Side-chain swaps in a nanobody against an ESAT-6-like protein

The target was an ESAT-6-like protein from Thermomonosporaceae: MSYSSMDFGAMQQAYATFQAKFTQMQSELDDLEKSVESKLAQWEDDAKNAYFDAKRQWEQSAQEIGRVLQQLGEVINFSSETGQSTVRTNVNLISG

The starting nanobody, numbered sequentially along its chain: EVQLVESGGGLVQAGGSLRLSCVASGIYSLPFTKAWYRQPPGNERDWVATIKPTRTTYADSVKGRFTVSRDNAKNTLYLQMNSLEPEDTATYYCWDFFFNIWGQGTLVTVSS

In silico complex, binder last:
């Protein structure tokens, strides 16, 4: 059905856009971390500890987002491949 | 599901070079933080190198000899190992930070 094909394409495009923006955000945060950490020797111990606590929390949140992206991508892939993959898998099983 | 597959291991003489590959399979573009670890025979898994979007870091024991790079078009992470030493003998693993998954490993044996 043409609606199913258009919906699948739109979902893949939205996923790709989200992944690109997440990747860009990670690059910007990595640059920030690099800049801050190059100056940490000048900081008081309490400020160092607060920074690393905040960094740990941000890294945990990034891992959670990565897991959500994986789950979303699997749903998109399952929906697409279930239709096409079922046909191909059945042909392969019959042939093999 | 995202899977990591390492390859390129083998037997090499001391002083030689090898390049390991880690290919991510799945519909996702690779996130940017990945790492190489290694497990020497009979020992614990040791950190080798980490690649982040804008920087890489290396264990002191491999600095200057190993280089991490990536080819995003192929979803592939590389470990170029030069000036190999018998102490580099290990199973090498690729690790993905975001998915917290490991590959199956590829064995590198460095003979003297």
């Amino acid at each position: 059905m043409s609606y199913s094909s258009m919906d699948f394409g739109a979902m893949q495009q939205a996923y790709a856009t989200f992944q690109a923006k997440f990747t860009q955000m990670q690059s910007e945060l990595d640059d920030l971390e690099k800049s801050v950490e190059s100056k940490l020797a000048q900081w008081e111990d309490d400020a160092k500890n607060a920074y690393f606590d905040a960094k740990r929390q941000w890294e945990q949140s990034a891992q959670e987002i990565g897991r959500v992206l994986q789950q979303l991508g699997e749903v998109i892939n399952f929906s697409s491949e279930t239709g096409q993959s079922t046909v191909r898998t059945n042909v392969n099983l019959i042939s093999g | 599901e995202v899977q990591l597959v390492e390859s390129g291991g083998g037997l090499v003489q001391a002083g030689g070079s090898l390049r390991l590959s880690c290919v991510a399979s799945g519909i996702y573009s690779l996130p940017f933080t990945k790492a190489w670890y290694r497990q020497p025979p009979g020992n614990e898994r040791d950190w080798v190198a980490t690649i982040k979007p804008t920087r890489t870091t290396y264990a002191d024991s491999v600095k200057g000899r190993f280089t991490v790079s990536r080819d995003n078009a192929k979803n592939t992470l590389y470990l170029q190992m030069n000036s190999l030493e018998p102490e580099d003998t290990a199973t090498y693993y690729c690790w993905d930070f975001f998915f917290n998954i490991w590959g199956q490993g590829t064995l590198v044996t460095v003979s003297s």

Every structure and outcome here was computed, and none was measured.

The first trial made the swap Y28L in the binder's CDR1 loop, where Tyr28 lay against the target's Tyr15 and Gly73. The variant showed roughly unchanged predicted binding, so the starting design remained the template, the best design so far. The variant could not be placed reliably on the target, leaving leucine's contacts unknown, but the aromatic ring seemed dispensable.

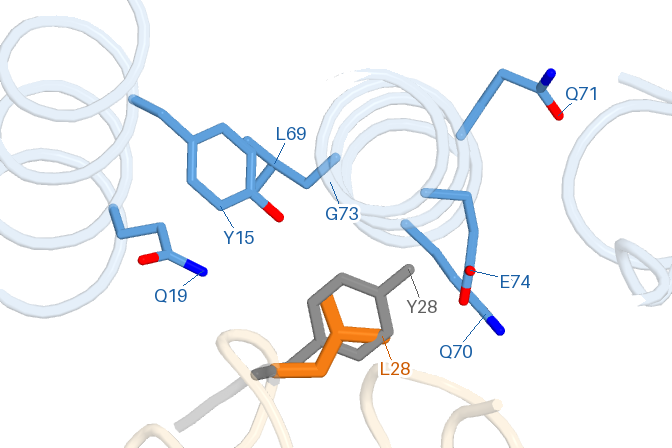
Y28L, with the old side chain in gray, the new one in orange and target residues, including Tyr15, Gln70 and Gly73, in blue. These views use one predicted model apiece and draw its polar contacts as dashes; the text counts only contacts that most of the models share.

The next trial, P53G, changed a CDR2 proline that rested on the target's Ser27 and Asp30. Under this swap, predicted affinity went down, and the template stayed. No dependable pose emerged. Glycine removes the ring and frees the backbone, so the loop may have lost both contact surface and stiffness.

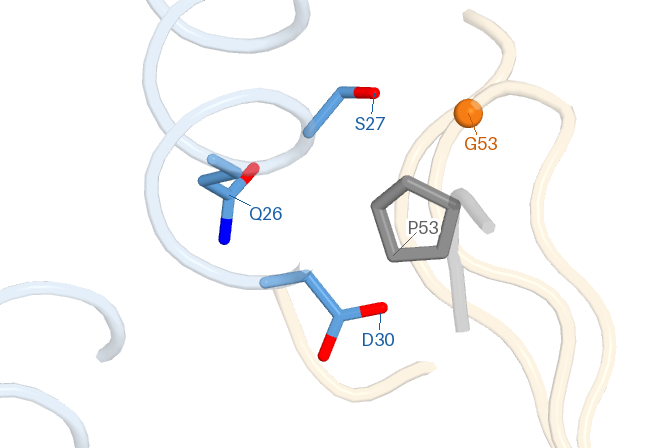
P53G beside the target's Gln26, Ser27 and Asp30.

P53N replaced the same proline, next to the target's Ser27 and Asp30, with asparagine. The modelled grip loosened, and the swap was dropped. The pose was again uncertain. A polar amide apparently could not stand in for the ring, which suggests that proline's particular shape mattered.

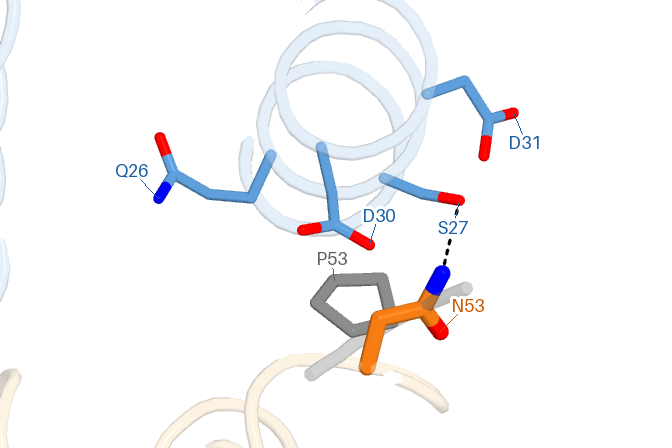
P53N near the target's Ser27, Asp30 and Asp31.

One trial combined Y28L, S29F and F32Q in CDR1. Tyr28 had touched the target's Tyr15 and Gly73, Ser29 had made a backbone hydrogen bond to its Gln19, and Phe32 had leaned on its Thr23. Together the swaps rendered the binder more potent in the prediction, and this variant became the template.

Leu28 now lay against the target's Gln70, Gly73 and Glu74, with backbone hydrogen bonds to Gln19 and Gln70. Phe29 spread across the target's Gln19, Phe22, Gly66, Leu69 and Gln70, while Gln32 met its Thr23 and Gln26, forming a backbone hydrogen bond with the latter. Elsewhere, the binder's Gly26 gained a backbone hydrogen bond to the target's Gln70, and its Phe99 left the target's Gly66. Burying a ring in a partly nonpolar patch plausibly helped, although no single swap can take the credit.

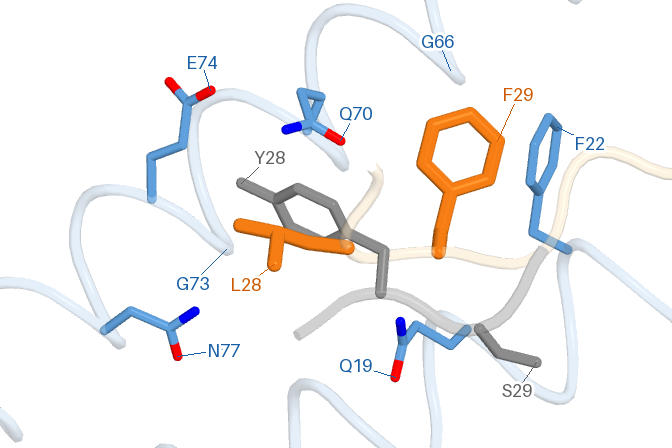
Y28L and S29F among the target's Gln19, Phe22, Gly66, Gln70, Gly73 and Glu74.

F97S turned to CDR3, where Phe97 lay along the target's Glu59 and Gln63 and made a backbone hydrogen bond to Gln63. The swap greatly weakened predicted binding and was discarded. The variant had no reliable pose. Even polar residues such as glutamate and glutamine have nonpolar stems that a ring can cover, and serine was probably too small to do so.

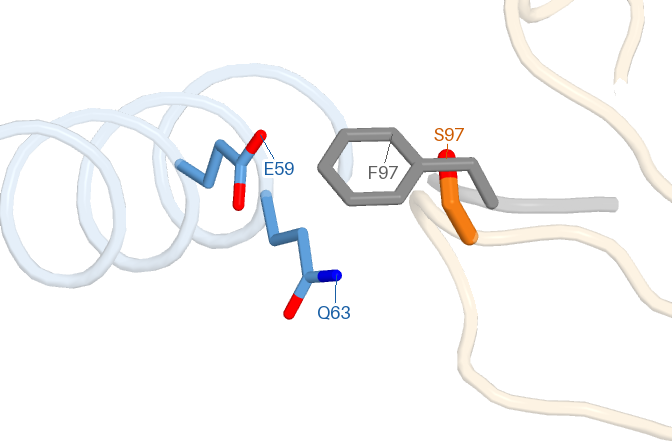
F97S next to the target's Glu59 and Gln63.

F98D changed the neighboring binder residue, Phe98, which touched the target's Phe22, Gln26 and Ala62. Judged against the template, the variant's computed hold was far looser, and it was set aside. Its placement was unresolved. Burying a carboxylate beside phenylalanine and alanine would mean shedding water with no positive partner in return, a likely source of the penalty.

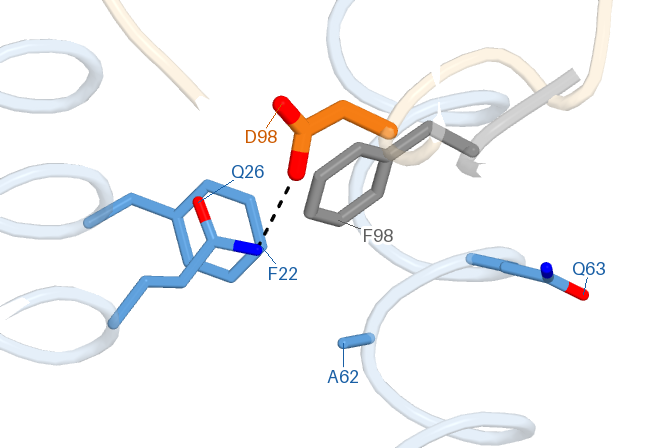
F98D with the target's Phe22, Gln26 and Ala62.

F29K, T54N and R55I were tried together. Phe29 occupied the patch around the target's Phe22 and Leu69. In CDR2, Thr54 touched the target's Ser27 and hydrogen-bonded to Asp30 and Asp31, while Arg55 lay against its Lys34 and formed salt bridges with Asp30, Glu33 and Glu37. The variant showed much poorer predicted binding and was not kept. No trustworthy pose was found. A charge in the nonpolar patch, altered hydrogen bonding and lost salt bridges could each have contributed.

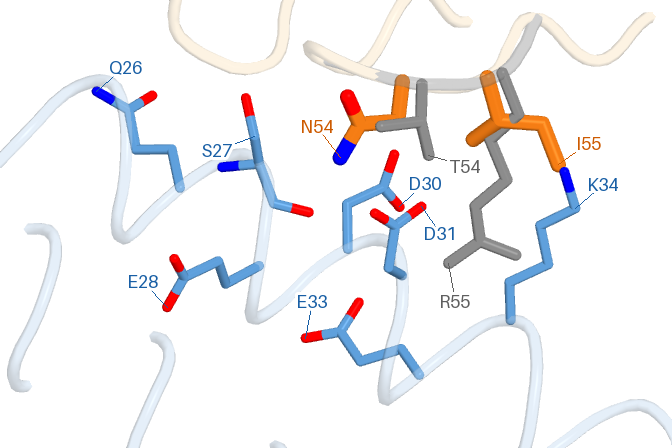
T54N and R55I, laid onto the template's pose, near the target's Asp30, Asp31, Glu33 and Lys34.

F29Y added a hydroxyl to the binder ring that sat among the target's Gln19, Phe22, Gly66, Leu69 and Gln70. Under this swap, predicted affinity fell sharply, and Phe29 stayed. The variant's position was uncertain. The site may have lacked room or a hydrogen-bond partner for the hydroxyl; a swap that looks conservative can be disruptive in an enclosed space.

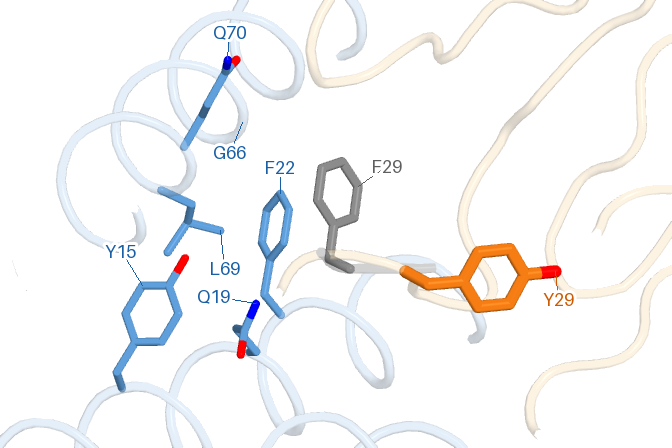
F29Y amid the target's Gln19, Phe22, Gly66, Leu69 and Gln70.

Q32Y replaced the CDR1 glutamine that touched the target's Thr23 and Gln26 and made a backbone hydrogen bond to Gln26. The modelled grip loosened greatly, so the template stood. There was no dependable pose to inspect. Tyrosine may have crowded the remodelled loop, but the starting design had carried phenylalanine here, so a general intolerance of rings would not explain the result.

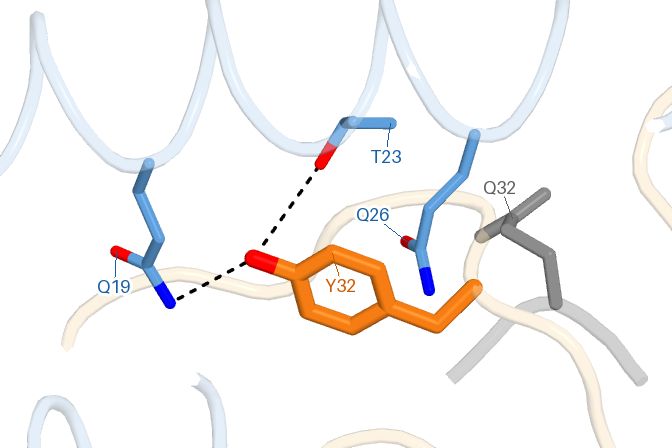
Q32Y near the target's Gln19, Thr23 and Gln26.

P53N was then tried on the current template, in which Pro53 contacted the target's Gln26, Ser27 and Asp30. It rendered the binder far less potent in the prediction and was dropped. The pose again could not be settled. Losses in both backgrounds supported the idea that proline held CDR2 in a useful shape.

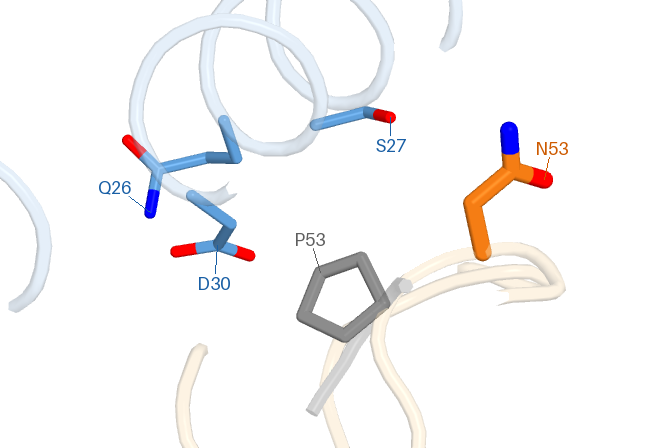
P53N beside the target's Gln26, Ser27 and Asp30.

Another trial joined L30G in CDR1 with F97M and F99E in CDR3. Leu30 only grazed the target's Thr23 and Gln26, Phe97 covered its Glu59 and Gln63, and Phe99 rested on its Gln70. The combination severely weakened predicted binding and was not carried forward. No reliable placement resulted. Losing the CDR3 rings, adding a charge or making CDR1 more flexible might have been responsible, and the trial could not separate them.

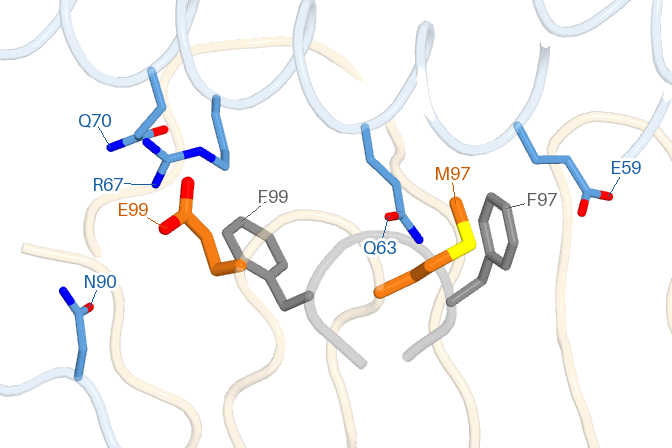
F97M and F99E with the target's Glu59, Gln63, Arg67 and Gln70.

R55S shortened the binder's Arg55, which touched the target's Lys34 and paired with its Asp30, Glu33 and Glu37, while also lying near the like charge of its Lys55. Judged against the template, the computed hold was much looser, and arginine stayed. The pose was unresolved. Serine has neither the reach nor the charge for those salt bridges, whose value presumably outweighed any repulsion from the target's lysines.

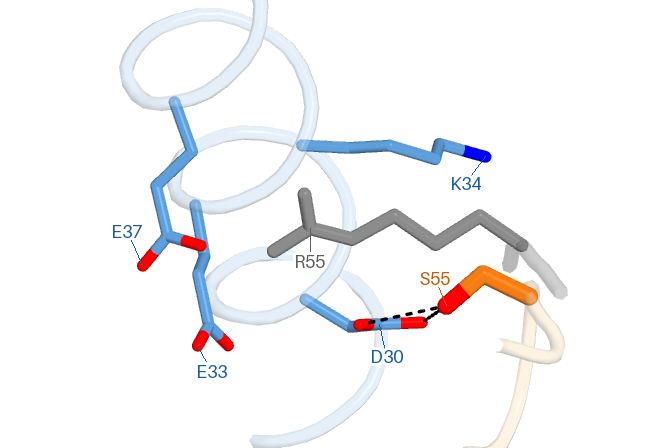
R55S facing the target's Asp30, Glu33, Lys34 and Glu37.

F29S restored the binder's original serine in place of the ring that contacted the target's Gln19, Phe22, Gly66, Leu69 and Gln70. The variant showed far poorer predicted binding and was discarded. It had no trustworthy pose, but serine would probably leave the patch unfilled. Because this swap came alone, it indicated that the template depended on Phe29, whatever the other CDR1 swaps had added.

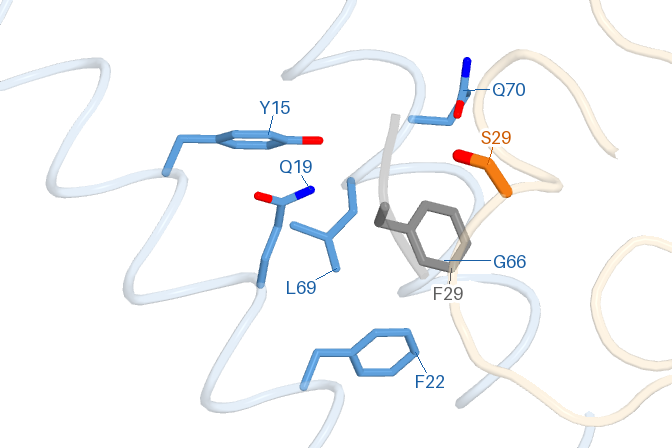
F29S, laid onto the template's pose, near the target's Gln19, Phe22, Gly66 and Leu69.

L30I, F97V and F98V went in together. Leu30 brushed the target's Thr23 and Gln26, Phe97 lay on its Glu59 and Gln63, and Phe98 met its Phe22, Gln26 and Ala62. Under these swaps, predicted affinity dropped steeply, and the template was retained. The variant could not be placed with certainty. Valines keep the nonpolar character but may have covered too little surface, though no one swap could be blamed.

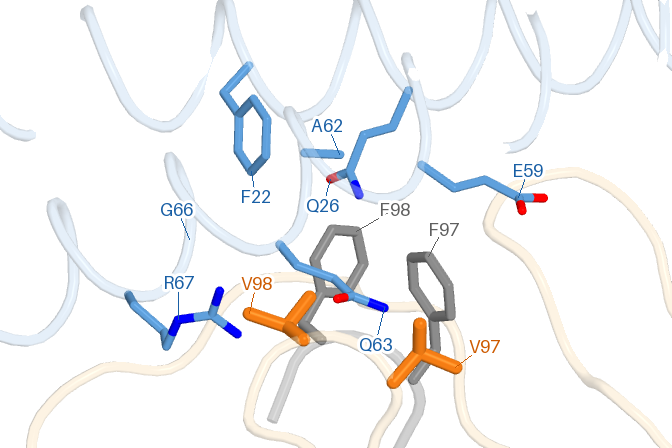
F97V and F98V near the target's Phe22, Glu59, Ala62 and Gln63.

F98I put isoleucine in place of the CDR3 ring that touched the target's Phe22, Gln26 and Ala62. The modelled grip tightened, and this variant became the template. Ile98 kept contact with the target's Phe22 and Ala62, left Gln26, and reached Gln63 and Gly66. Glycine leaves a shallow hollow on a helix, which a compact, branched side chain may have fitted better. The gain came despite losses elsewhere: the binder's Leu28, Gln32 and Arg55 gave up their links to the target's Gln19, Thr23 and Glu37, respectively.

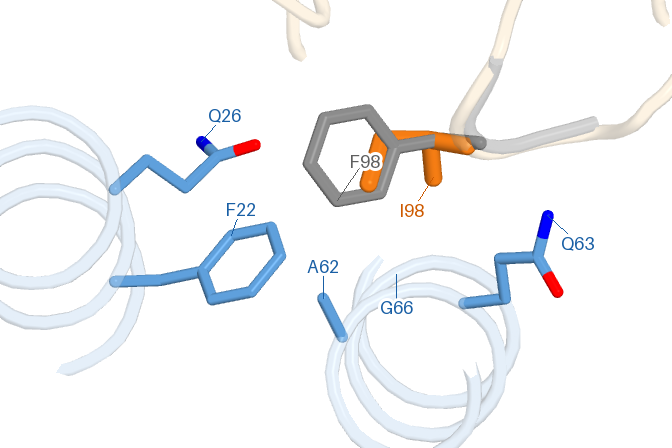
F98I among the target's Phe22, Gln26, Ala62, Gln63 and Gly66.

K34M changed the binder's own Lys34, a CDR1 residue with no steady contact with the target. The swap rendered the binder more potent in the prediction and was carried into the template. Met34 made no steady contact either. The binder's Leu28 regained its backbone hydrogen bond to the target's Gln19, while Thr54 lost touch with the target's Ser27. These shifts did not clearly explain the gain; methionine may have packed better within the nanobody and steadied its loops.

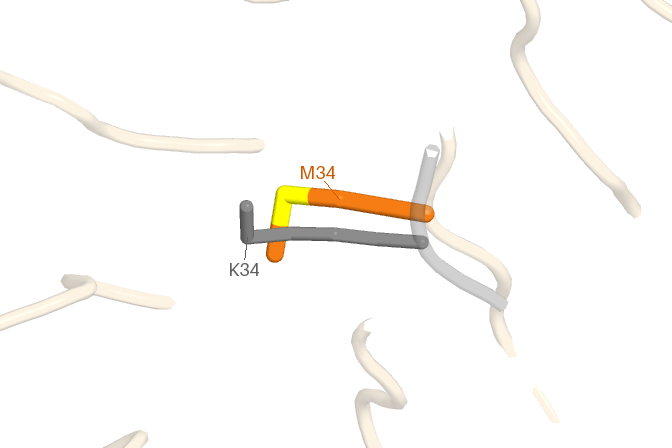
K34M in the binder, with no target residue close enough to be drawn.

F29L exchanged the binder's ring among the target's Gln19, Phe22, Gly66, Leu69 and Gln70 for a smaller nonpolar side chain. It greatly weakened predicted binding, and Phe29 was kept. Leu29 merely brushed the target's Gln19, and the binder's Ile98 and Phe99 lost contact with the target's Gln63 and Arg67, respectively. Being nonpolar was apparently not enough. Together with the tyrosine and serine results, this suggested that the site needed phenylalanine's size and shape.

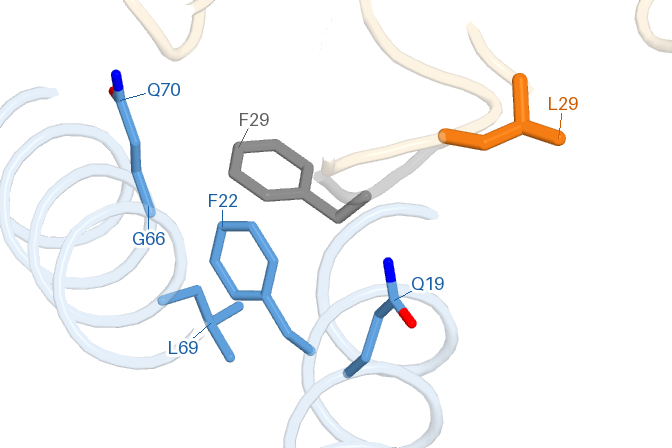
F29L with the target's Gln19, Phe22, Gly66, Leu69 and Gln70.

I98L moved the branch point of the binder's Ile98, which in this template lay against the target's Ala62, Gln63 and Gly66. Judged against the template, the computed hold was looser, and isoleucine stayed. Leu98 touched the target's Phe22, Ala62 and Gly66 but not Gln63, and the binder's Pro53 drew away from the target's Gln26. The two side chains are isomers, so shape was the likely difference.

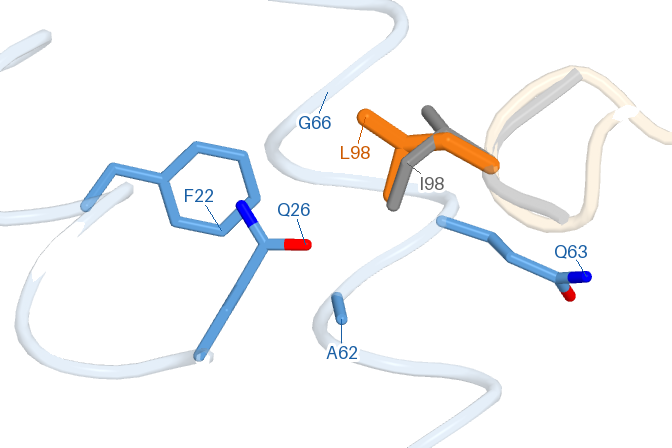
I98L beside the target's Phe22, Ala62, Gln63 and Gly66.

The best design overall carried Y28L, S29F, F32Q, K34M and F98I. It was predicted to bind far better than the starting nanobody, with a well-defined modelled interface.

Its sequence was: EVQLVESGGGLVQAGGSLRLSCVASGILFLPQTMAWYRQPPGNERDWVATIKPTRTTYADSVKGRFTVSRDNAKNTLYLQMNSLEPEDTATYYCWDFIFNIWGQGTLVTVSS

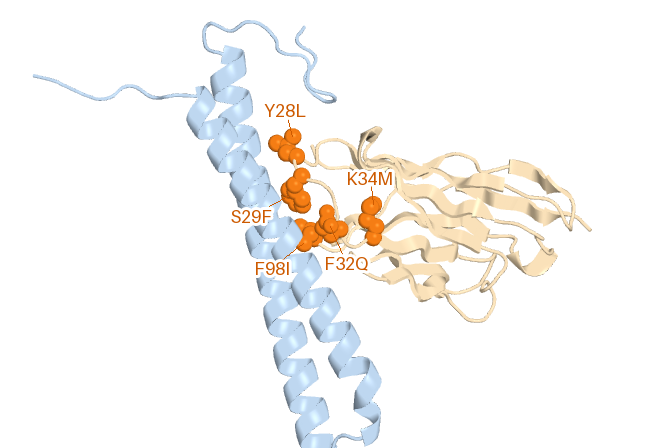
The final complex, with the target in pale blue, the binder in pale orange and the side chains that differ from the start as orange spheres.

The predictions favor a binder that fills the nonpolar patch between the target's helices and complements the acidic stretch beside it. Binder position 29 needs phenylalanine against the target's Phe22, Gly66 and Leu69. Position 98 does best with isoleucine over the target's Ala62, Gln63 and Gly66, next to a ring at 97 covering Glu59 and Gln63. In CDR2, Pro53 appears to set the loop's shape, and the long, positive Arg55 pairs with the target's Asp30 and Glu33. Methionine is preferred at binder position 34, away from the interface. Leu28, Gln32, Lys52, Thr54 and Phe99 supply further binder contacts, though their individual worth is less certain.

The predictions disfavor tyrosine or a smaller residue at binder position 29, tyrosine at 32, glycine or asparagine at 53, and serine at 55 or 97. At 98, they strongly disfavor a negative charge, and even leucine falls short of isoleucine.